The starting design is a 116-residue nanobody that sits against a helix and a nearby loop of its target, a PD(D/E)XK endonuclease domain-containing protein from Natrialbaceae. All structures and effects on binding described here come from computer prediction, not from laboratory measurement.

Target sequence: MSSGESTNEKGERNEREAANILGRVYGKGNVDKVDAYSNTDPLGFIDVLAAKDPWPVRFVQVKTNRFPPKQQLEYAATADKFDESVCPEVWVRVDREGWRFYEFVGEPGEWHCYLEMDTCDYEATVEAFREAVGFYGGGT

Starting nanobody: QVQLQESGGGLVQAGGSLRLSCAASGNDISDYVVGWYRQAPGKEREFVAGIYGRAPLYADSVKGRFTISRDNAKNTVYLQMNSLKPEDTAVYYCAADDTRTGEDYWGQGTQVTVSS

A model of the two together, with the target as the first chain:
């Protein structure tokens, strides 16, 4: 049963959870939620970032439940503008199932799901993400 | 604001090829996320292929068989369909989604029938 949580409140909760997951792996001081991006197209798609020298900056767009083809195409066009100094990703929180983690593959320019959770357990998710990214630089 | 007209559908034998066209008028097609969708009788409309910028996207069921492309000079998007199968039989629709407004525009569809 829904808790009565608004769509906006659920989105903020999912962004906060993504930031927390990143913080557990990168260190809390190396993660920032990106605020105040209203009405700016390129800036509005980055919800959380993580930065730890000497590795590329990880840009995360957080989605709830769906990552439909239209958004995949739009975000790919934006991600394709970045060089190897950044790792653009899309994290999709699927109700009752858990997180899906997508990385941008510059050749051929598409999103690839590199980690798919089948549980909403936070600690299990942190451990799975830690293993998937290894030493801070899984993006291409 | 953009108007879309599909063409190129028809009857073809399994293993054959067709090329669908989606001609746009009113605005530049390059300003839109353009997709091909299909709907077989009794089924929901499903995504087939899409293009925005230079990177295409394909449904798993058509990867390697279908190729989407865009010709900006002719304001047209194409879907080259090779190695057609009876399960590709459907009405094919072109859609253009405005990335700025979220409005979408649809053509009237073109029938593709693949016989065994």
């Amino acid at each position: 049963m829904s808790s009565g949580e608004s769509t906006n409140e659920k989105g903020e909760r999912n962004e906060r959870e993504a930031a927390n997951i990143l913080g557990r792996v990168y260190g809390k001081g190396n993660v920032d939620k990106v605020d105040a991006y209203s009405n700016t197209d390129p800036l509005g798609f980055i919800d959380v970032l993580a930065a730890k020298d000497p590795w590329p900056v990880r840009f995360v767009q957080v989605k709830t439940n769906r990552f439909p083809p239209k958004q995949q195409l739009e975000y790919a066009a934006t991600a394709d503008k970045f060089d190897e100094s950044v790792c653009p990703e899309v994290w999709v929180r699927v109700d009752r199932e858990g997180w899906r983690f997508y990385e941008f593959v510059g050749e051929p320019g598409e999103w690839h799901c590199y980690l798919e959770m089948d549980t909403c357990d936070y600690e299990a998710t942190v451990e799975a993400f830690r293993e998937a990214v290894g030493f801070y630089g899984g993006g291409t | 604001q953009v108007q879309l007209q599909e063409s190129g559908g028809g009857l073809v034998q399994a293993g054959g090829s067709l090329r669908l066209s989606c001609a746009a008028s009113g605005n530049d097609i390059s300003d839109y996320v353009v997709g091909w969708y299909r709907q077989a009788p009794g089924k929901e409309r499903e995504f087939v292929a899409g293009i925005y910028g230079r990177a295409p996207l394909y449904a798993d069921s058509v990867k390697g068989r279908f190729t989407i492309s865009r010709d900006n000079a002719k304001n047209t998007v194409y879907l080259q369909m090779n190695s057609l199968k009876p399960e590709d039989t459907a009405v094919y629709y072109c859609a253009a989604d405005d990335t700025r407004t979220g409005e979408d525009y649809w053509g009237q569809g073109t029938q593709v029938t693949v016989s065994s």

Residues are numbered sequentially along each chain, not by an antibody scheme, and all mutations are in the binder.

The binder's CDR2 loop lies along the helix, with L57 against target P69, Q72 and L73, and Y52 against target L73, E74 and A77. In the same loop, R54 forms a salt bridge with target D80, and A55 reaches target G109. V33 of CDR1 rests on target K70 and L73, and framework residue F47 on target P69. From CDR3, D97 meets target K70 and T99 meets target E74.

## Step 1: Y52F+L57I+D98Y

In which direction, if any, does Y52F+L57I+D98Y move binding? Downward: predicted binding deteriorates sharply from the starting design.

Binder Y52 loses its hydroxyl and L57 changes its branching, both against the target helix, while D98, which has no stable contact, becomes aromatic. The variant has no reliable pose, and no single mutation can be blamed.

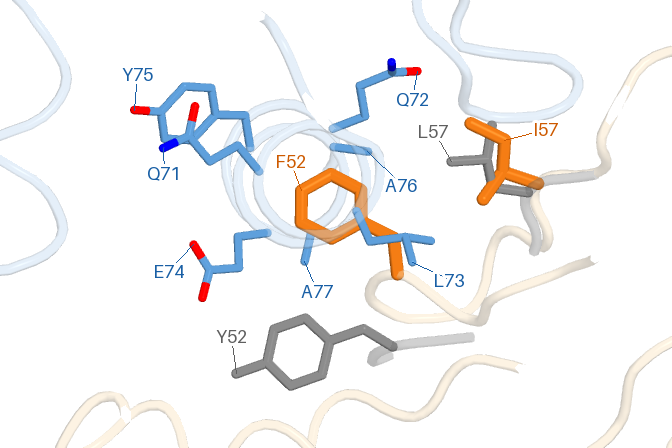
Y52F and L57I are laid onto the earlier pose beside target Q71 to A77, with old side chains gray, new ones orange and target residues blue. These views use one predicted model apiece and draw its polar contacts as dashes; the text goes by what most predictions agree on, which may be fewer bonds.

## Step 2: P56T

What is the likely effect of P56T? Likely a gain in predicted binding, and the variant becomes the running best.

Binder P56 only grazes target L73. Threonine keeps that touch and also brushes target P108, G109 and E110. Such light contacts explain little, though removing the rigid proline may let CDR2 settle more comfortably.

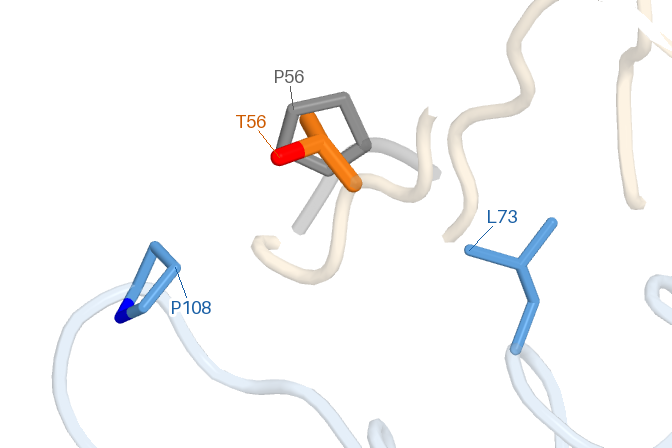
P56T is shown with target L73 and P108.

## Step 3: G50T+Y52E+A55P

If G50T+Y52E+A55P were the only difference from the running best, would binding stay the same? No, it is predicted to decrease greatly.

The variant cannot be placed with confidence. Y52E swaps a ring lying on target L73, E74 and A77 for an acid that E74 may repel. G50T adds bulk near target L73 and A55P stiffens the loop at target A76, so either could also contribute.

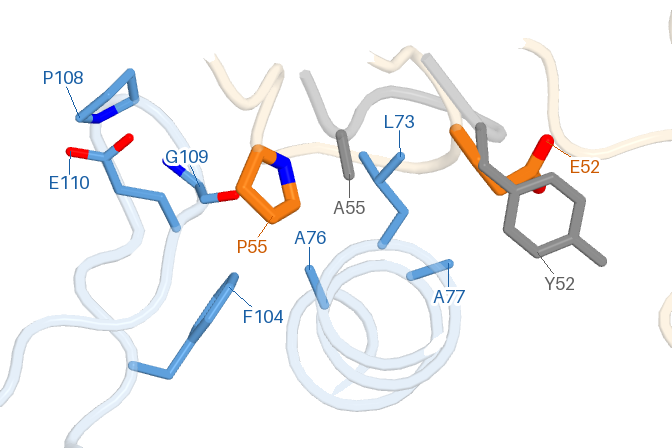
Y52E and A55P are overlaid on the earlier pose near target L73, A76, A77 and G109.

## Step 4: V33A+Y52F+R54A

Is V33A+Y52F+R54A harmful or helpful? Very harmful, according to the prediction.

V33A shrinks the side chain resting on target K70 and L73, R54A removes the charge paired with target D80, and Y52F drops a hydroxyl. No dependable pose emerges, perhaps because several contacts weaken together.

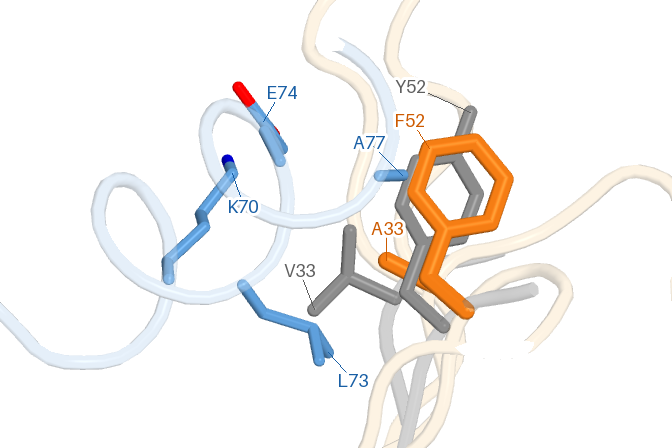
Y52F and V33A are shown with target K70, L73, E74 and A77.

## Step 5: D97P

Does D97P make the nanobody bind better? No, it is predicted to bind far worse.

Proline lies against target K70 just as the aspartate does, so the contacts do not explain the loss. It may force an awkward backbone shape on CDR3.

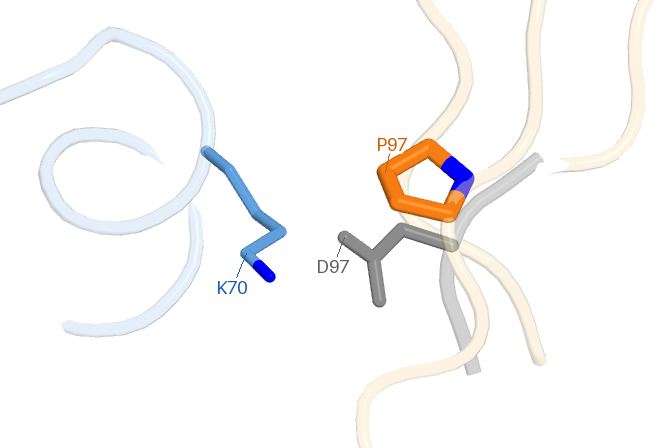
D97P is shown beside target K70.

## Step 6: A55M+L57V+D97F

Which way, if any, does binding go with A55M+L57V+D97F? Downward, and steeply, in the prediction.

Binder A55, which rests on target A76 in the running best, grows longer. L57V shortens the side chain spanning target P69, Q72 and L73, and D97F puts a ring by target K70. Without a trustworthy pose, the new contacts and the cause remain unknown.

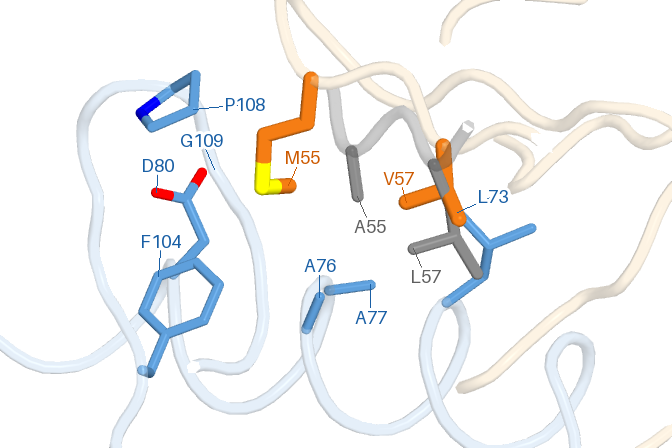
A55M and L57V appear with target L73, A76, A77, D80 and F104.

## Step 7: A55D+T56K+L57V

What is A55D+T56K+L57V likely to do? A large loss in binding is expected.

A55D brings an acid near target A76 and the acidic D80, T56K puts a long, charged side chain by the target loop, and L57V reduces reach toward the helix. Any of these might matter, but no convincing pose is found.

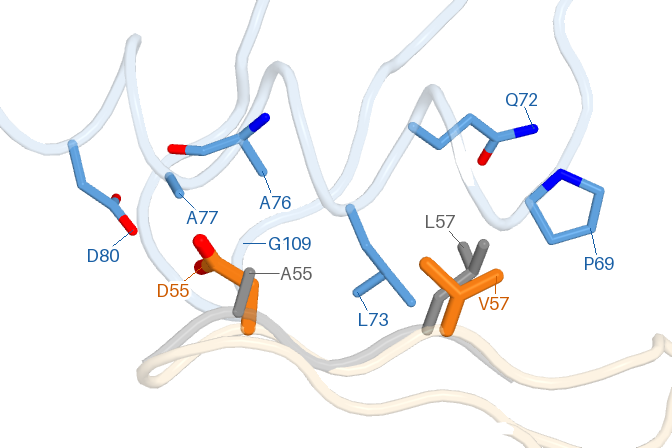
A55D and L57V appear with target P69, Q72, L73, A76 and D80.

## Step 8: G53A+A55Y+G102K

Would binding remain the same with only G53A+A55Y+G102K added? No, it is predicted to increase, and all three mutations join P56T in the running best.

Where binder A55 rests only on target A76, tyrosine spreads over A76, A77, D80, F104 and G109 and hydrogen-bonds to D80. Its ring suits the nonpolar part of this patch, and its hydroxyl suits the acid. G102K trades a faint touch on target K70 for a salt bridge with target E74, while G53A adds a light contact with target A77.

Elsewhere, binder D104 gains a salt bridge with target K70, though binder D97 now lies near the like charge of target E74. The tyrosine and the salt bridges plausibly help, but no mutation is tested alone.

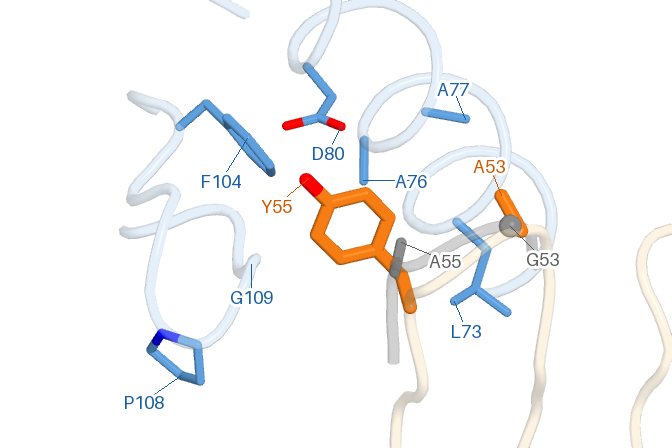
A55Y and G53A are shown with target A76, A77, D80, F104 and G109.

## Step 9: I51V

Does I51V help or harm? Neither, apparently: predicted binding is about the same, and the running best keeps I51.

Both side chains only skim target L73, so the lost methyl group probably matters little to the interface.

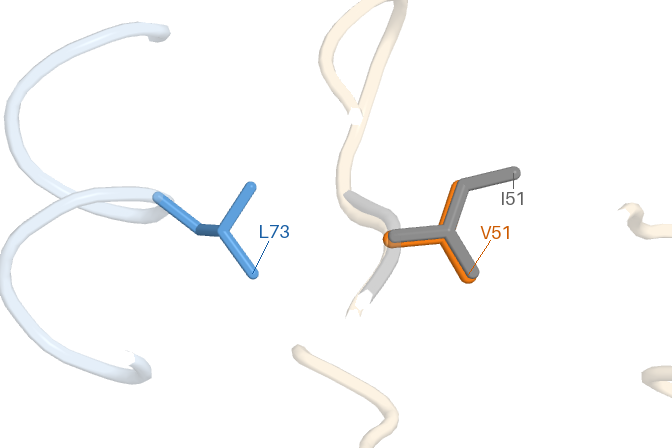
I51V is shown beside target L73.

## Step 10: Y52W

Does Y52W improve the hold on the target? No, computed binding is much worse.

Tyrosine covers target L73, E74 and A77, whereas tryptophan keeps only L73. Binder Y55 also loses its contact with target F104. The larger ring seems to fit the helix poorly and to disturb its CDR2 neighbour.

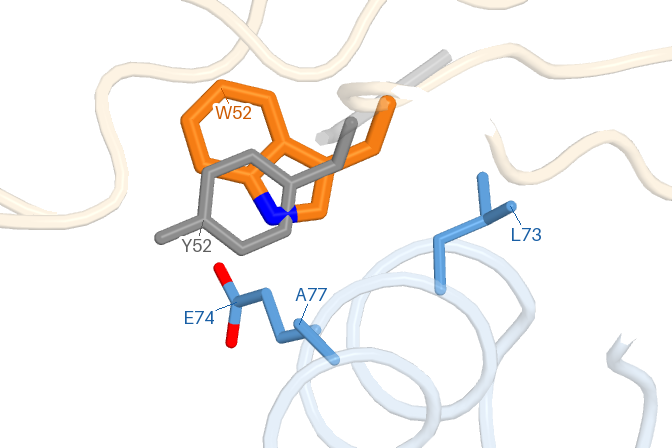
Y52W is shown with target L73, E74 and A77.

## Step 11: Y52F+Y55N+L57F

In which direction, if any, does Y52F+Y55N+L57F shift binding? Downward: modelled binding deteriorates badly.

Y55N removes the ring spanning target A76, F104 and G109, L57F adds bulk by target P69 and Q72, and Y52F removes a hydroxyl. Losing the ring is a plausible cause, but the pose is too uncertain to say.

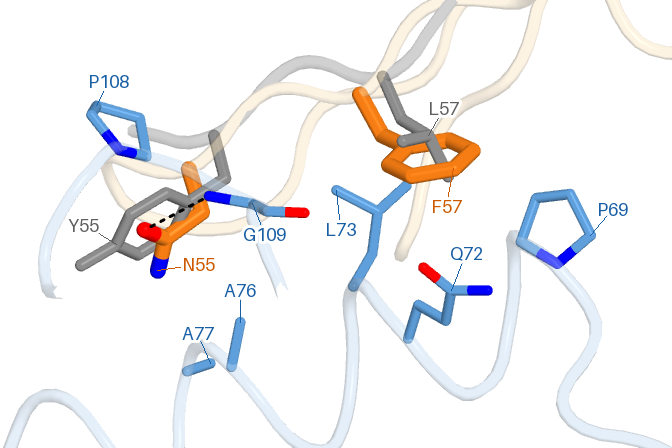
Y55N and L57F appear with target P69, Q72, L73, A76 and G109.

## Step 12: G50E+Y55K+L57Y

What effect is likely from G50E+Y55K+L57Y? A heavy loss in predicted binding.

G50E introduces a charge near the nonpolar target L73, Y55K replaces a broad ring with a flexible chain, and L57Y enlarges a side chain already against the helix. Crowding and lost packing are both possible, as the variant finds no reliable placement.

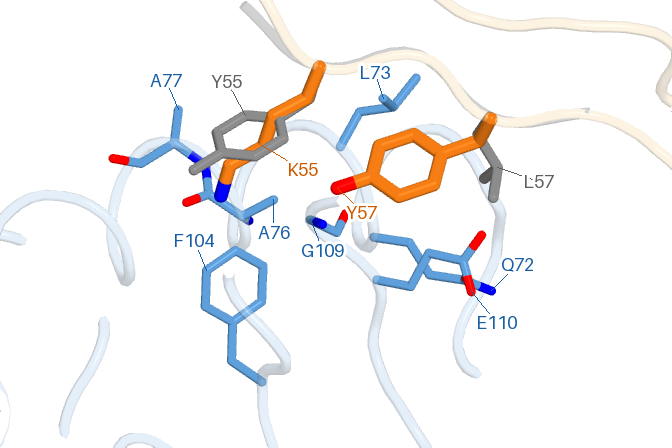
Y55K and L57Y are laid onto the earlier pose near target Q72, L73, A76 and F104.

## Step 13: V34T+L57K+D97Y

If V34T+L57K+D97Y were the only change, would binding hold steady? No, it is expected to increase, and all three mutations enter the running best.

Binder K57 keeps the leucine's contacts with target P69, Q72 and L73 and adds a hydrogen bond to Q72, as befits a hydrocarbon stem with a polar tip. Binder Y97 still lies against target K70, giving up the salt bridge that D97 has formed there but removing a negative charge near target E74.

Binder position 34 has no stable contact before or after, although its neighbour V33 now reaches target E74. The added hydrogen bond and the relief of repulsion may both contribute.

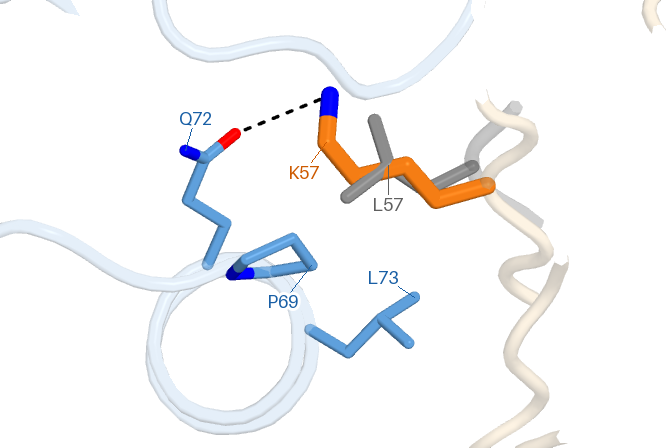
L57K is shown with target P69, Q72 and L73.

## Step 14: V33D

Is V33D helpful or harmful? Severely harmful, by prediction.

Binder V33 nestles against target K70, L73 and E74, and with aspartate no credible pose remains. Although K70 offers an opposite charge, burying an acid against L73 and next to E74 probably costs more than it returns.

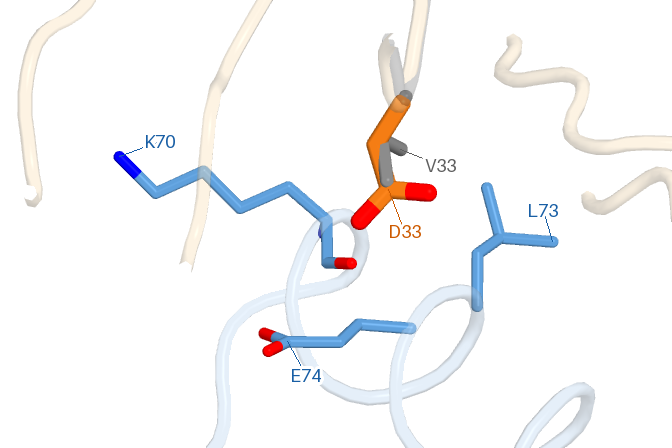
V33D is overlaid on the earlier pose with target K70, L73 and E74.

## Step 15: Y52F+Y55S+K57V

Does Y52F+Y55S+K57V make for better binding? No, predicted binding is far worse.

Binder F52 retains the contacts with target L73, E74 and A77. Y55S exchanges broad packing and the bond to target D80 for a hydrogen bond to the target G109 backbone. K57V keeps target L73 but loses P69 and Q72. The contacts point toward binder positions 55 and 57, without clearing Y52F.

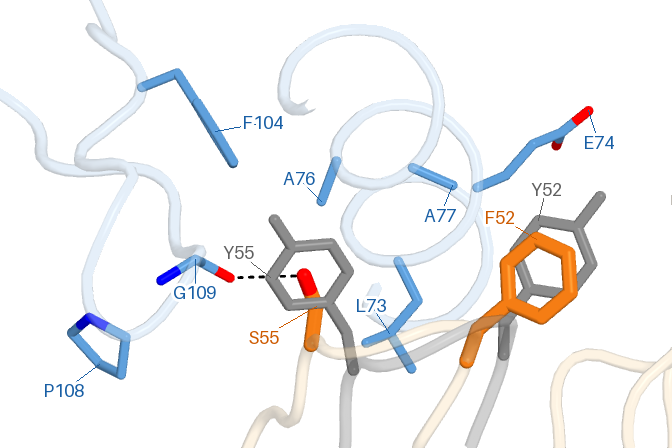
Y55S and Y52F appear with target L73, E74, A77, F104 and G109.

## Step 16: G50R+I51N+T99F

Which way, if any, does G50R+I51N+T99F take binding? Far downward, as computed.

G50R and I51N put polar side chains at positions that graze the nonpolar target L73, and T99F sets a large hydrophobic ring by target E74. Each looks chemically mismatched, but there is no firm pose to confirm it.

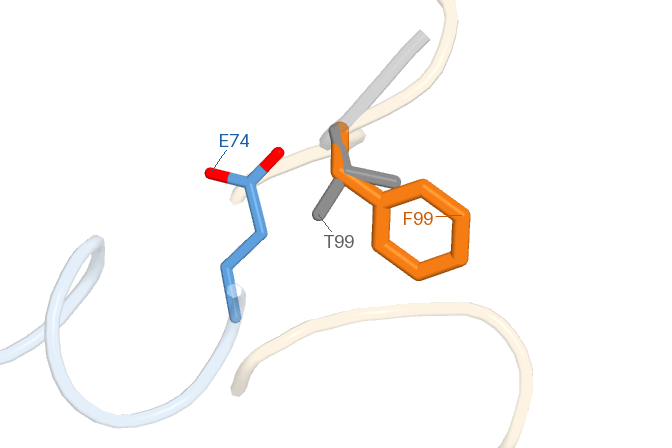
T99F is laid onto the earlier pose beside target E74.

## Step 17: K57N

What is the likely effect of K57N? Likely no real change in predicted binding, so K57 stays.

Asparagine gives up the contacts with target Q72, but still rests on target L73 and hydrogen-bonds to the target P69 backbone. One polar anchor appears to substitute for another.

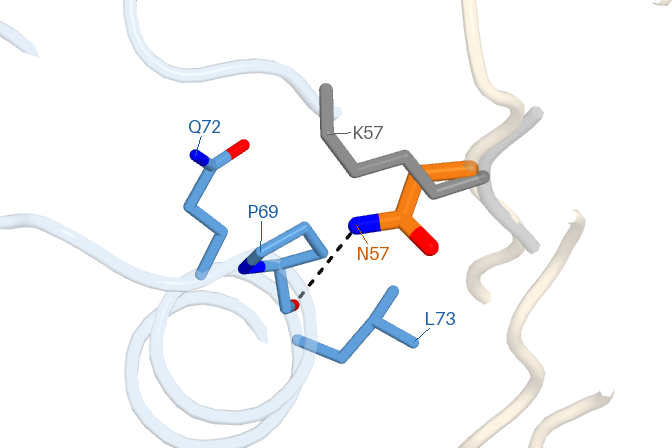
K57N is shown with target P69, Q72 and L73.

## Step 18: K57G

With K57G as the only difference, would binding remain the same? No, it is predicted to fall steeply.

Glycine loses target P69 and Q72 and scarcely reaches L73, and the pose shifts. Binder Y37 and F47 move onto target K70 and binder Y97 onto target E74, while binder V33 leaves K70 and binder Y52 leaves L73 and E74. A side chain at position 57 seems to hold the whole nanobody in register.

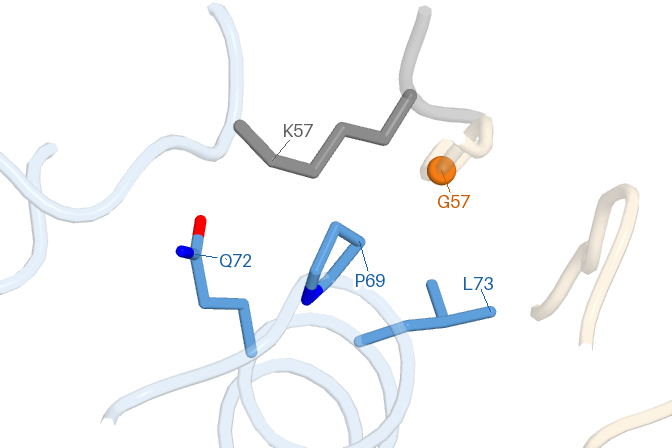
K57G is shown with target P69, Q72 and L73.

## The final design and what the target wants

The overall best is the design from step 13, carrying V34T+G53A+A55Y+P56T+L57K+D97Y+G102K. It is predicted to bind far better than the start, and its interface is modelled with confidence.

Final sequence: QVQLQESGGGLVQAGGSLRLSCAASGNDISDYVTGWYRQAPGKEREFVAGIYARYTKYADSVKGRFTISRDNAKNTVYLQMNSLKPEDTAVYYCAAYDTRTKEDYWGQGTQVTVSS

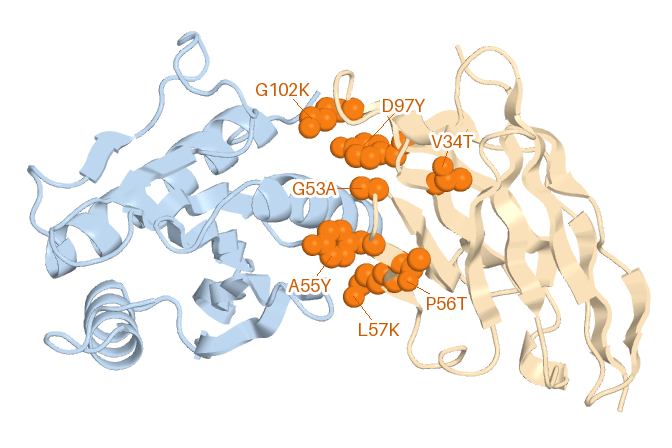
The whole final complex is shown with the target pale blue, the binder pale orange and the side chains that differ from the start as orange spheres.

The predictions favor a binder whose CDR2 covers the target helix from P69 to D80. They favor tyrosine at binder position 52 over target L73, E74 and A77, and another tyrosine at 55 reaching from the helix to target F104 and G109. Binder position 57 does well with a side chain that both packs and hydrogen-bonds, either lysine or asparagine. Nonpolar V33 and F47 complete this face of the binder.

Around it, the favored design matches charges: binder R54 pairs with target D80 and E107, binder K102 with target E74, and binder D104 with target K70. Binder Y97 and T99 add packing against K70 and E74, respectively.

The single mutations argue against aspartate at binder position 33, tryptophan at 52, glycine at 57 and proline at 97. Less certainly, since the evidence comes from combined mutations, the predictions also favor keeping glycine at 50, the hydroxyl at 52 and the ring at 55.